# Swaps in a minibinder against the pilus assembly protein PilZ

The target is the pilus assembly protein PilZ from an unclassified Methylobacterium.

Target sequence: MIERKATTRHPMVVPALCLRRDGSEFHAVTVDISSEGLRLRSATLPTVEERLICNIRGIGAAQVSVVWVGNCDFTVRIFGKAPSPGEVARRFIELARRQAKLSDVVRVHKRIVPERTAVEVVLANGRRVPAQILNLSASGVALALDNPPAVGEVILVGRRQAMVARRIERGIGAAFLEPLDDTAISEHTAL

Starting binder sequence: MTEFERLFYDYLAKNYSEEESEEIKRVAGEIVPESFIEQVKREGYDLEDLAIVIAEYVFDRIKNQ

This is the structural model for those sequences.
Amino acid sequence: MIERKATTRHPMVVPALCLRRDGSEFHAVTVDISSEGLRLRSATLPTVEERLICNIRGIGAAQVSVVWVGNCDFTVRIFGKAPSPGEVARRFIELARRQAKLSDVVRVHKRIVPERTAVEVVLANGRRVPAQILNLSASGVALALDNPPAVGEVILVGRRQAMVARRIERGIGAAFLEPLDDTAISEHTAL
Amino acid sequence: MTEFERLFYDYLAKNYSEEESEEIKRVAGEIVPESFIEQVKREGYDLEDLAIVIAEYVFDRIKNQ
């Protein structure tokens, strides 16, 4: 074996809602896509060979088959006739390239602590809770709050939609669904 | 009849036999929650694509029984 190239990975963090064959649903977030498949993170883990429908933010619904399961993540292969796996992959890669291009054009997104750290969070169930902004950037926000929402949940942080991307010691890290204007990020930024 | 149901039934009529269509409708009703369909609608995604995805997913399940 002499010519196998390193697999190109296209990172993209977007929410997904996954439907299981018994009608149950669970939240996930994408991590990246490559020739090896689409990686997702989730608190609920499917089983190897399980078939799901995943509704992926910015792309739509796709049929998938689970090829690998880790502790907090799993990998799927996209399949089906329409939309085809190639079409779904192209949509995902286009979104990933737009997100990467913004990151390349805007240097390292500065993380700041705004003057006003208190913010209201609206959870997926509509419940309103107070939170403290630990820091924020054009791409996301770290929040301290009690009883944090699950990874993959879409929440409203002040006036901005964000998806819970990870748990942290004091709360969560959430990625804005629409990044803020990086040139306008300052101590005066309000969410 | 919902907008999704119209699109779904229209897709089935064009792409599956009568017998297949009735079985797909029955199984989809059992395993695809209305809440999942409503989320796709709220997010503004193409319900025609969703109809195709569901039909193919359900038909594959039927064929592999």

Every structure and binding effect described here is computed, not measured.

## Phe36→Tyr

Q: How does Phe36→Tyr affect the thermodynamic favourability of binding?

A: It is predicted to fall sharply. The binder's Phe36, in helix 3, rests against target Leu17, Leu19, Glu25, Ile53 and Asn55, whereas the mutant cannot be placed reliably. Burying a hydroxyl in this largely greasy patch may be costly. The starting design remains the reference, meaning the best design so far.

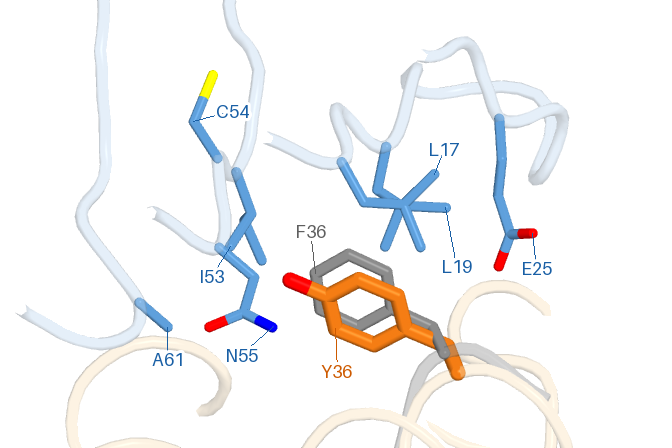
Phe36→Tyr, with the old side chain gray, the new one orange, and target residues including Leu17, Leu19 and Ile53 blue. Here and below, any dashes link polar atoms that lie close in one sampled model; the discussion ignores those that don't recur across predictions.

## Ile54→Tyr

Q: My budget covers only mutants that improve binding. Does Ile54→Tyr qualify?

A: It doesn't; predicted binding drops steeply. The binder's Ile54, in helix 4, only grazes target Ile53, and with tyrosine no dependable complex emerges. So slight a contact explains little, though a bulky ring might disturb the binder's own packing.

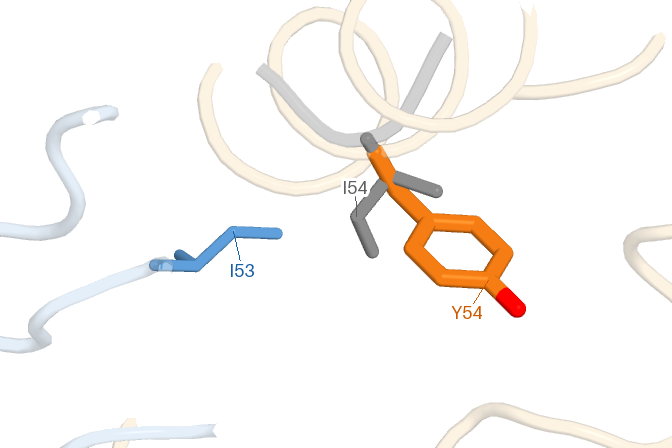
Ile54→Tyr, overlaid on the reference pose beside target Ile53.

## Tyr57→Phe

Q: Would you expect Tyr57→Phe to destabilise the complex?

A: No, the complex is predicted to be much more stable. In binder helix 4, Tyr57 hydrogen-bonds to the backbone of target Arg51 and lies against Arg51, Leu52, Ile53 and Gln63. Phenylalanine contacts target Arg21, Ile53 and Gln63. The backbone bond disappears, as does one from binder Gln39 to target Asn55, so a fully nonpolar ring may settle well enough to outweigh both. This mutant becomes the reference.

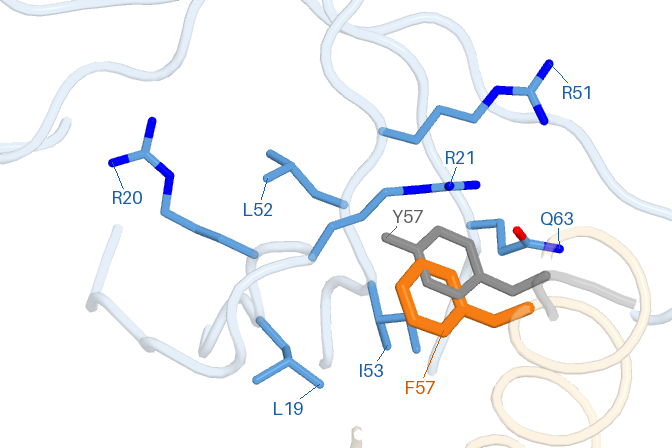
Tyr57→Phe among target Arg21, Arg51, Ile53 and Gln63.

## Glu56→Tyr

Q: How would Glu56→Tyr change the interaction with the target?

A: It is expected to weaken it. The binder's Glu56, in helix 4, hydrogen-bonds to the backbone of target Lys81 and Ala82. Tyrosine still leans on Lys81 but makes neither bond, suggesting that a carboxylate suits this target loop better. Glutamate stays.

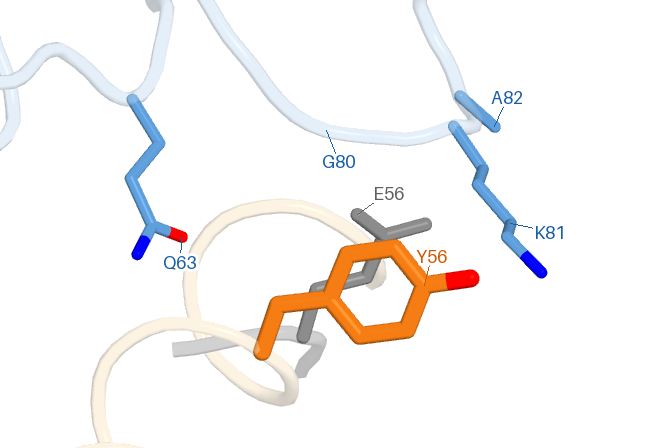
Glu56→Tyr near target Gly80, Lys81 and Ala82.

## Phe36→Met

Q: Pick the word for the Phe36→Met mutant's binding: stronger or weaker?

A: Weaker, as modelled. In the reference, the binder's ring covers target Leu17, Leu19 and Glu25, while methionine reaches Leu19 and Ile53. Elsewhere, binder Ile31 meets target Gly23, and binder Val40 leaves target Asn55. Together with the tyrosine result, this suggests a preference for a flat, nonpolar ring. Phenylalanine is retained.

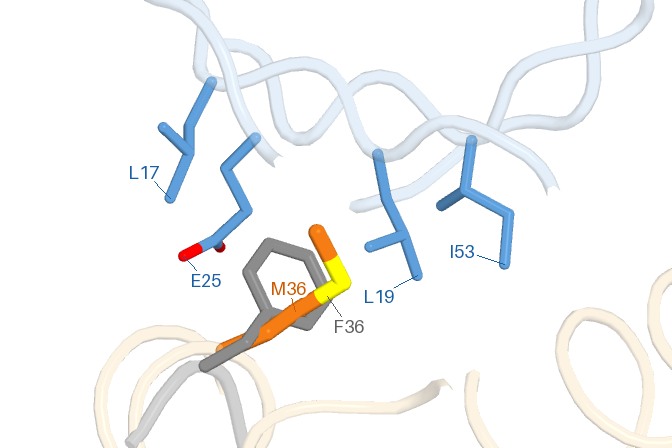
Phe36→Met with target Leu17, Leu19, Glu25 and Ile53.

## Val53→Leu

Q: I would appreciate your view: does Val53→Leu make the binder stick better?

A: No, computed binding gets worse. From binder helix 4, both side chains touch target Ile53, Ala61, Ala62 and Gln63, and binder Gln39 even regains its hydrogen bond to target Asn55. The contacts do not explain the decline. Valine stays.

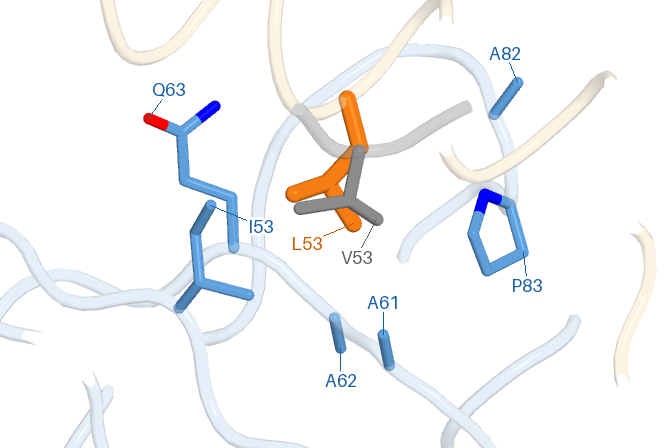
Val53→Leu beside target Ile53, Ala61, Ala62 and Gln63.

## Tyr45→Trp

Q: What does Tyr45→Trp do to the favourability of binding?

A: It goes down in the prediction. Tyr45, in a binder loop, lies against target Ala16, Leu17, Asn55, Ile56 and Arg57. Tryptophan instead meets target Gly58, Ile59 and Gly60, while binder Gln39 gains a hydrogen bond to target Asn55. The larger ring may not fit where tyrosine sits. The reference is unchanged.

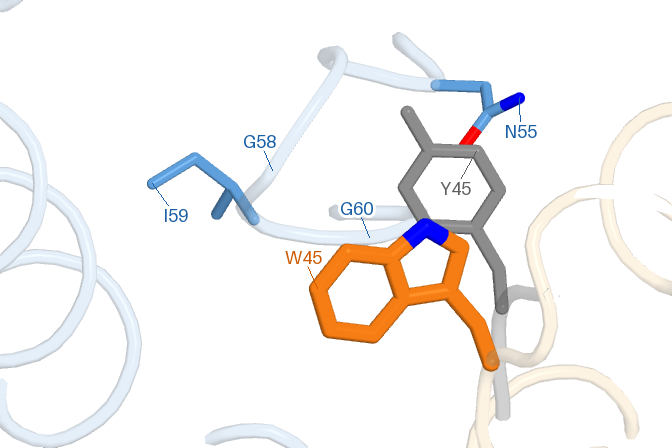
Tyr45→Trp near target Asn55, Gly58, Ile59 and Gly60.

## Tyr45→Ala

Q: If I can only afford mutants that improve binding, does Tyr45→Ala make the cut?

A: It does; predicted binding goes up. Alanine gives up the tyrosine's contacts and merely brushes target Gly60, but binder Glu43 now rests against target Arg57, and binder Asp49 against target Pro83. Since tryptophan has the opposite effect, less bulk in this loop may let its neighbours approach the target. The swap joins Phe57 in the reference.

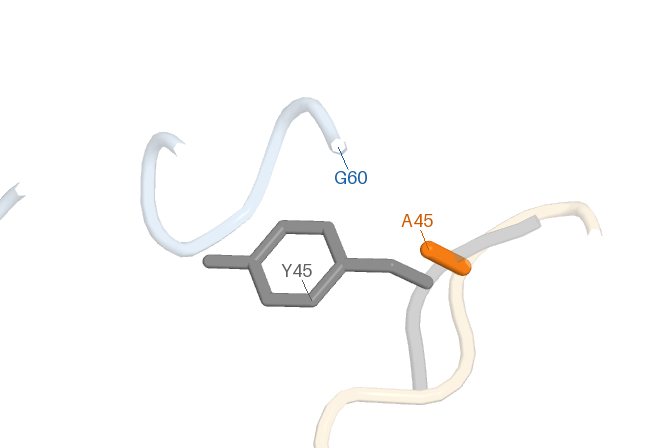
Tyr45→Ala beside target Gly60.

## Phe57→Asp

Q: Is Phe57→Asp likely to destabilise the complex?

A: Yes, severely, according to the prediction. The binder's Phe57 now nestles among target Arg20, Arg21, Leu52, Ile53 and Gln63, while the mutant has no trustworthy placement. Nearby arginines might seem to invite an acid, but the site apparently needs nonpolar surface, which the aliphatic part of arginine can also contact. Phenylalanine stays.

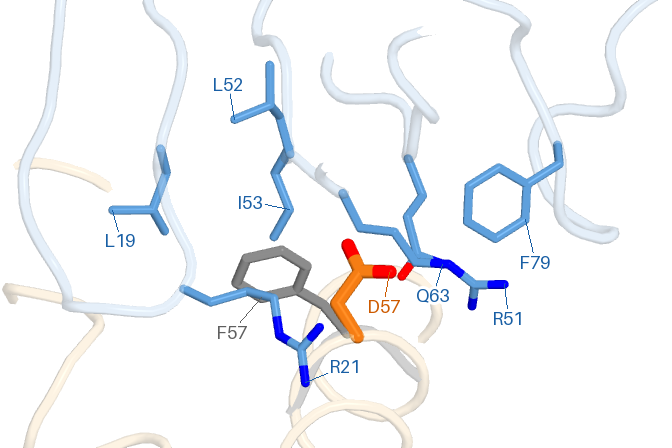
Phe57→Asp, overlaid on the reference pose among target Arg21, Leu52, Ile53 and Gln63.

## Tyr11→Asp

Q: How would Tyr11→Asp alter the interaction?

A: It is expected to change little. Tyr11, in binder helix 1, only skims target Lys81, and aspartate makes no lasting contact. The position seems peripheral, and the swap is not kept.

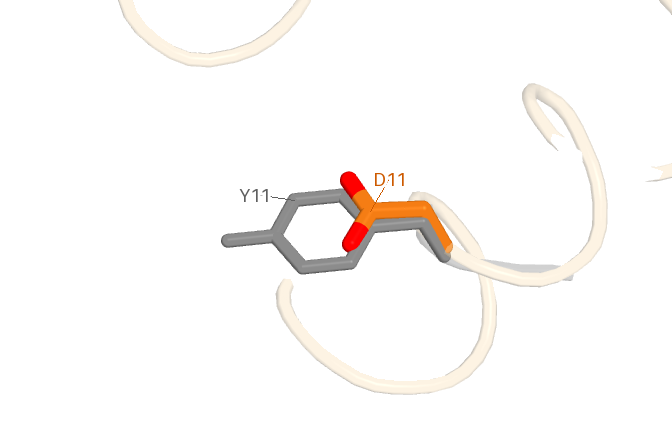
Tyr11→Asp, with no target residue close enough to be drawn.

## Asp60→Ser

Q: Stronger or weaker: which describes binding with Asp60→Ser?

A: Neither; it is modelled as about equal. Asp60, in binder helix 4, forms salt bridges with target Arg21 and Arg51, whereas serine hydrogen-bonds to Arg51. Binder Arg42 also gains a salt bridge to target Glu178, and binder Phe57 a contact with target Arg51. These may offset the lost charge pairs. The reference keeps aspartate.

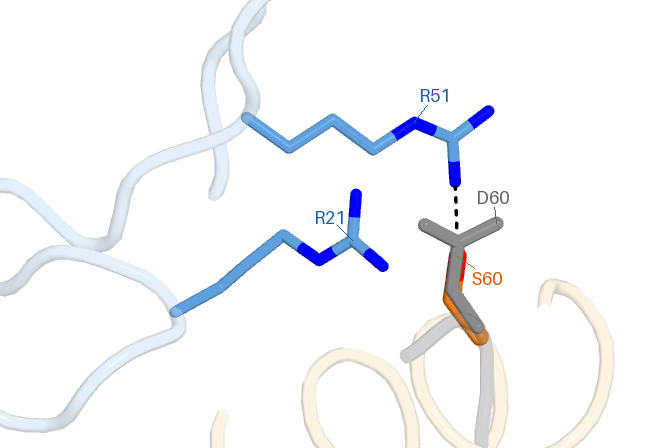
Asp60→Ser with target Arg21 and Arg51.

## Gln39→Asp

Q: I am working through a panel of designs. Does Gln39→Asp help the binder stick?

A: No, predicted binding is far worse. Gln39, in binder helix 3, lies against target Leu17, and the mutant yields no convincing bound arrangement. A shorter, charged side chain may be poorly tolerated beside that leucine. Glutamine stays.

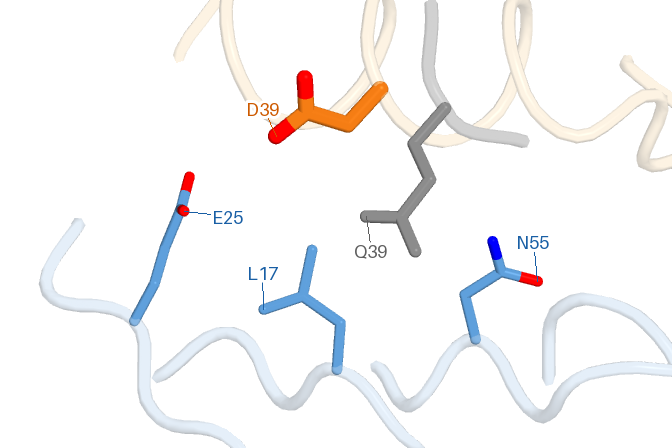
Gln39→Asp near target Leu17, Glu25 and Asn55.

## Asp49→Glu

Q: How is the thermodynamic favourability of binding affected by Asp49→Glu?

A: It is computed to rise. Asp49, in binder helix 4, touches target Ala82 and Pro83 and forms a salt bridge with Arg91. Glutamate keeps the Pro83 and Arg91 contacts, loses Ala82 and approaches the like-charged target Glu87. These changes do not explain the gain, although a longer side chain might pair with Arg91 more comfortably. The swap enters the reference.

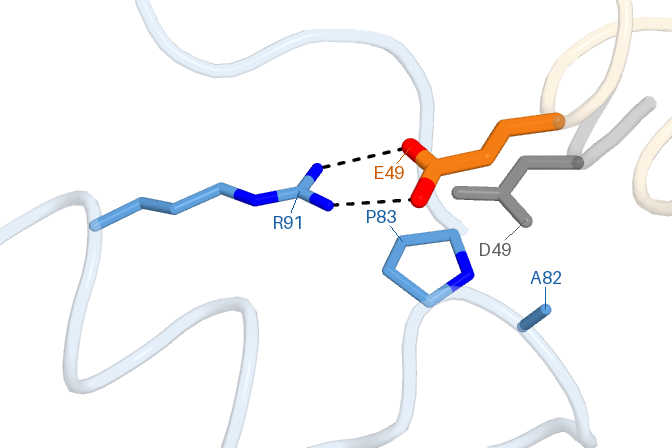
Asp49→Glu with target Ala82, Pro83 and Arg91.

## Val40→Leu

Q: Only mutants with improved binding fit my budget. Is Val40→Leu one?

A: It isn't; modelled binding goes down. Either residue, in binder helix 3, touches target Asn55. With leucine, however, binder Glu43 no longer lies against target Arg57, nor binder Val53 against target Ala62. The extra bulk may nudge the surfaces apart, and valine is retained.

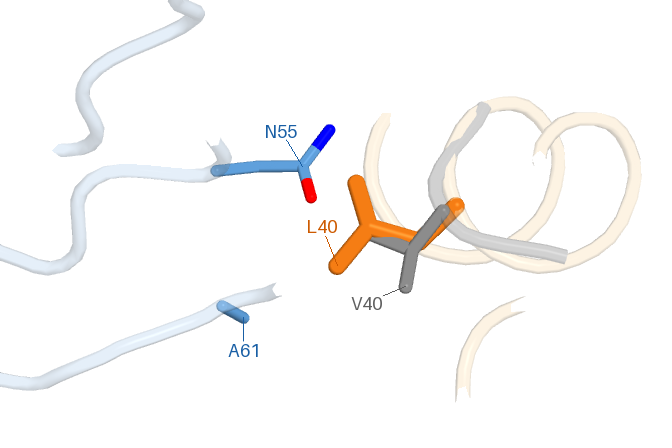
Val40→Leu beside target Asn55 and Ala61.

## Arg61→Lys

Q: Would you expect Arg61→Lys to make the complex less stable?

A: No, predicted stability stays about the same. From binder helix 4, both residues rest on target Arg21 and hydrogen-bond to its backbone, so either long donor seems adequate. Arginine stays.

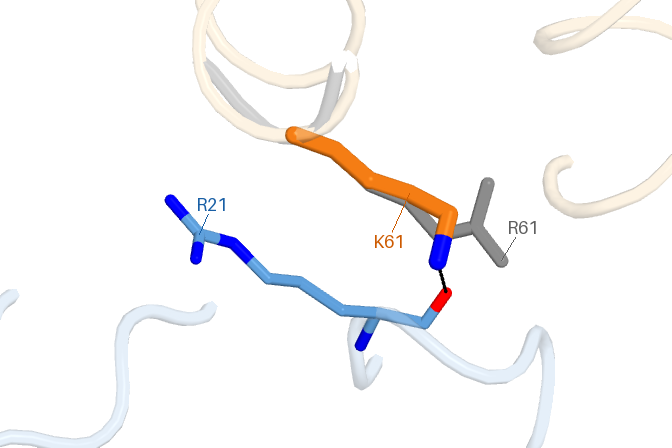
Arg61→Lys next to target Arg21.

## Asp60→Met

Q: What would Asp60→Met do to the interaction with the target?

A: It is predicted to weaken it greatly. The binder's Asp60 forms a salt bridge with target Arg51, while methionine finds no consistent partner. Since serine is tolerated, the need may be for a short polar group, charged or not. The swap is dropped.

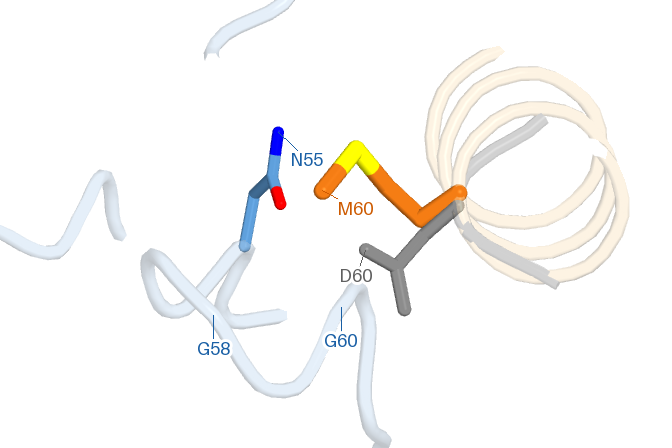
Asp60→Met, with the old binder overlaid on the new pose and target Asn55, Gly58 and Gly60 drawn.

## The resulting design

The best design carries Tyr45→Ala/Asp49→Glu/Tyr57→Phe and is predicted to bind far better than the starting one.

Final sequence: MTEFERLFYDYLAKNYSEEESEEIKRVAGEIVPESFIEQVKREGADLEELAIVIAEFVFDRIKNQ

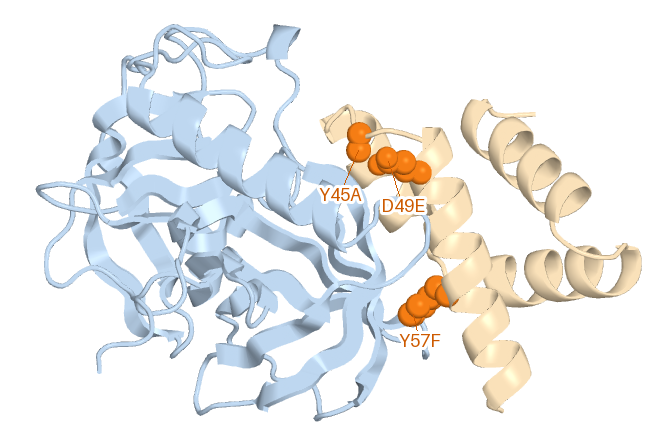
The whole final complex, with the target pale blue, the binder pale orange and the side chains of Tyr45→Ala/Asp49→Glu/Tyr57→Phe as orange spheres.

## What PilZ wants from a binder

The predictions favour a nonpolar centre over the target strands bearing Leu17, Leu19 and Ile53. On the binder, that means phenylalanine at 36 and 57, compact valines at 40 and 53, and glutamine rather than aspartate at 39. At loop position 45, small alanine does better than either ring.

Around that centre, they favour polar partners: binder Glu49 for target Arg91, binder Glu56 for the target's Lys81 loop, aspartate or serine at 60 for target Arg51, and arginine or lysine at 61 for the backbone of target Arg21. Binder Arg42 and Glu43 form modelled salt bridges with target Glu178 and Arg57 respectively, though no swap tests them.

The predictions disfavour a hydroxyl on either central ring, methionine at 36 or 60, aspartate at 39 or 57, and added bulk at 40, 45, 53, 54 or 56.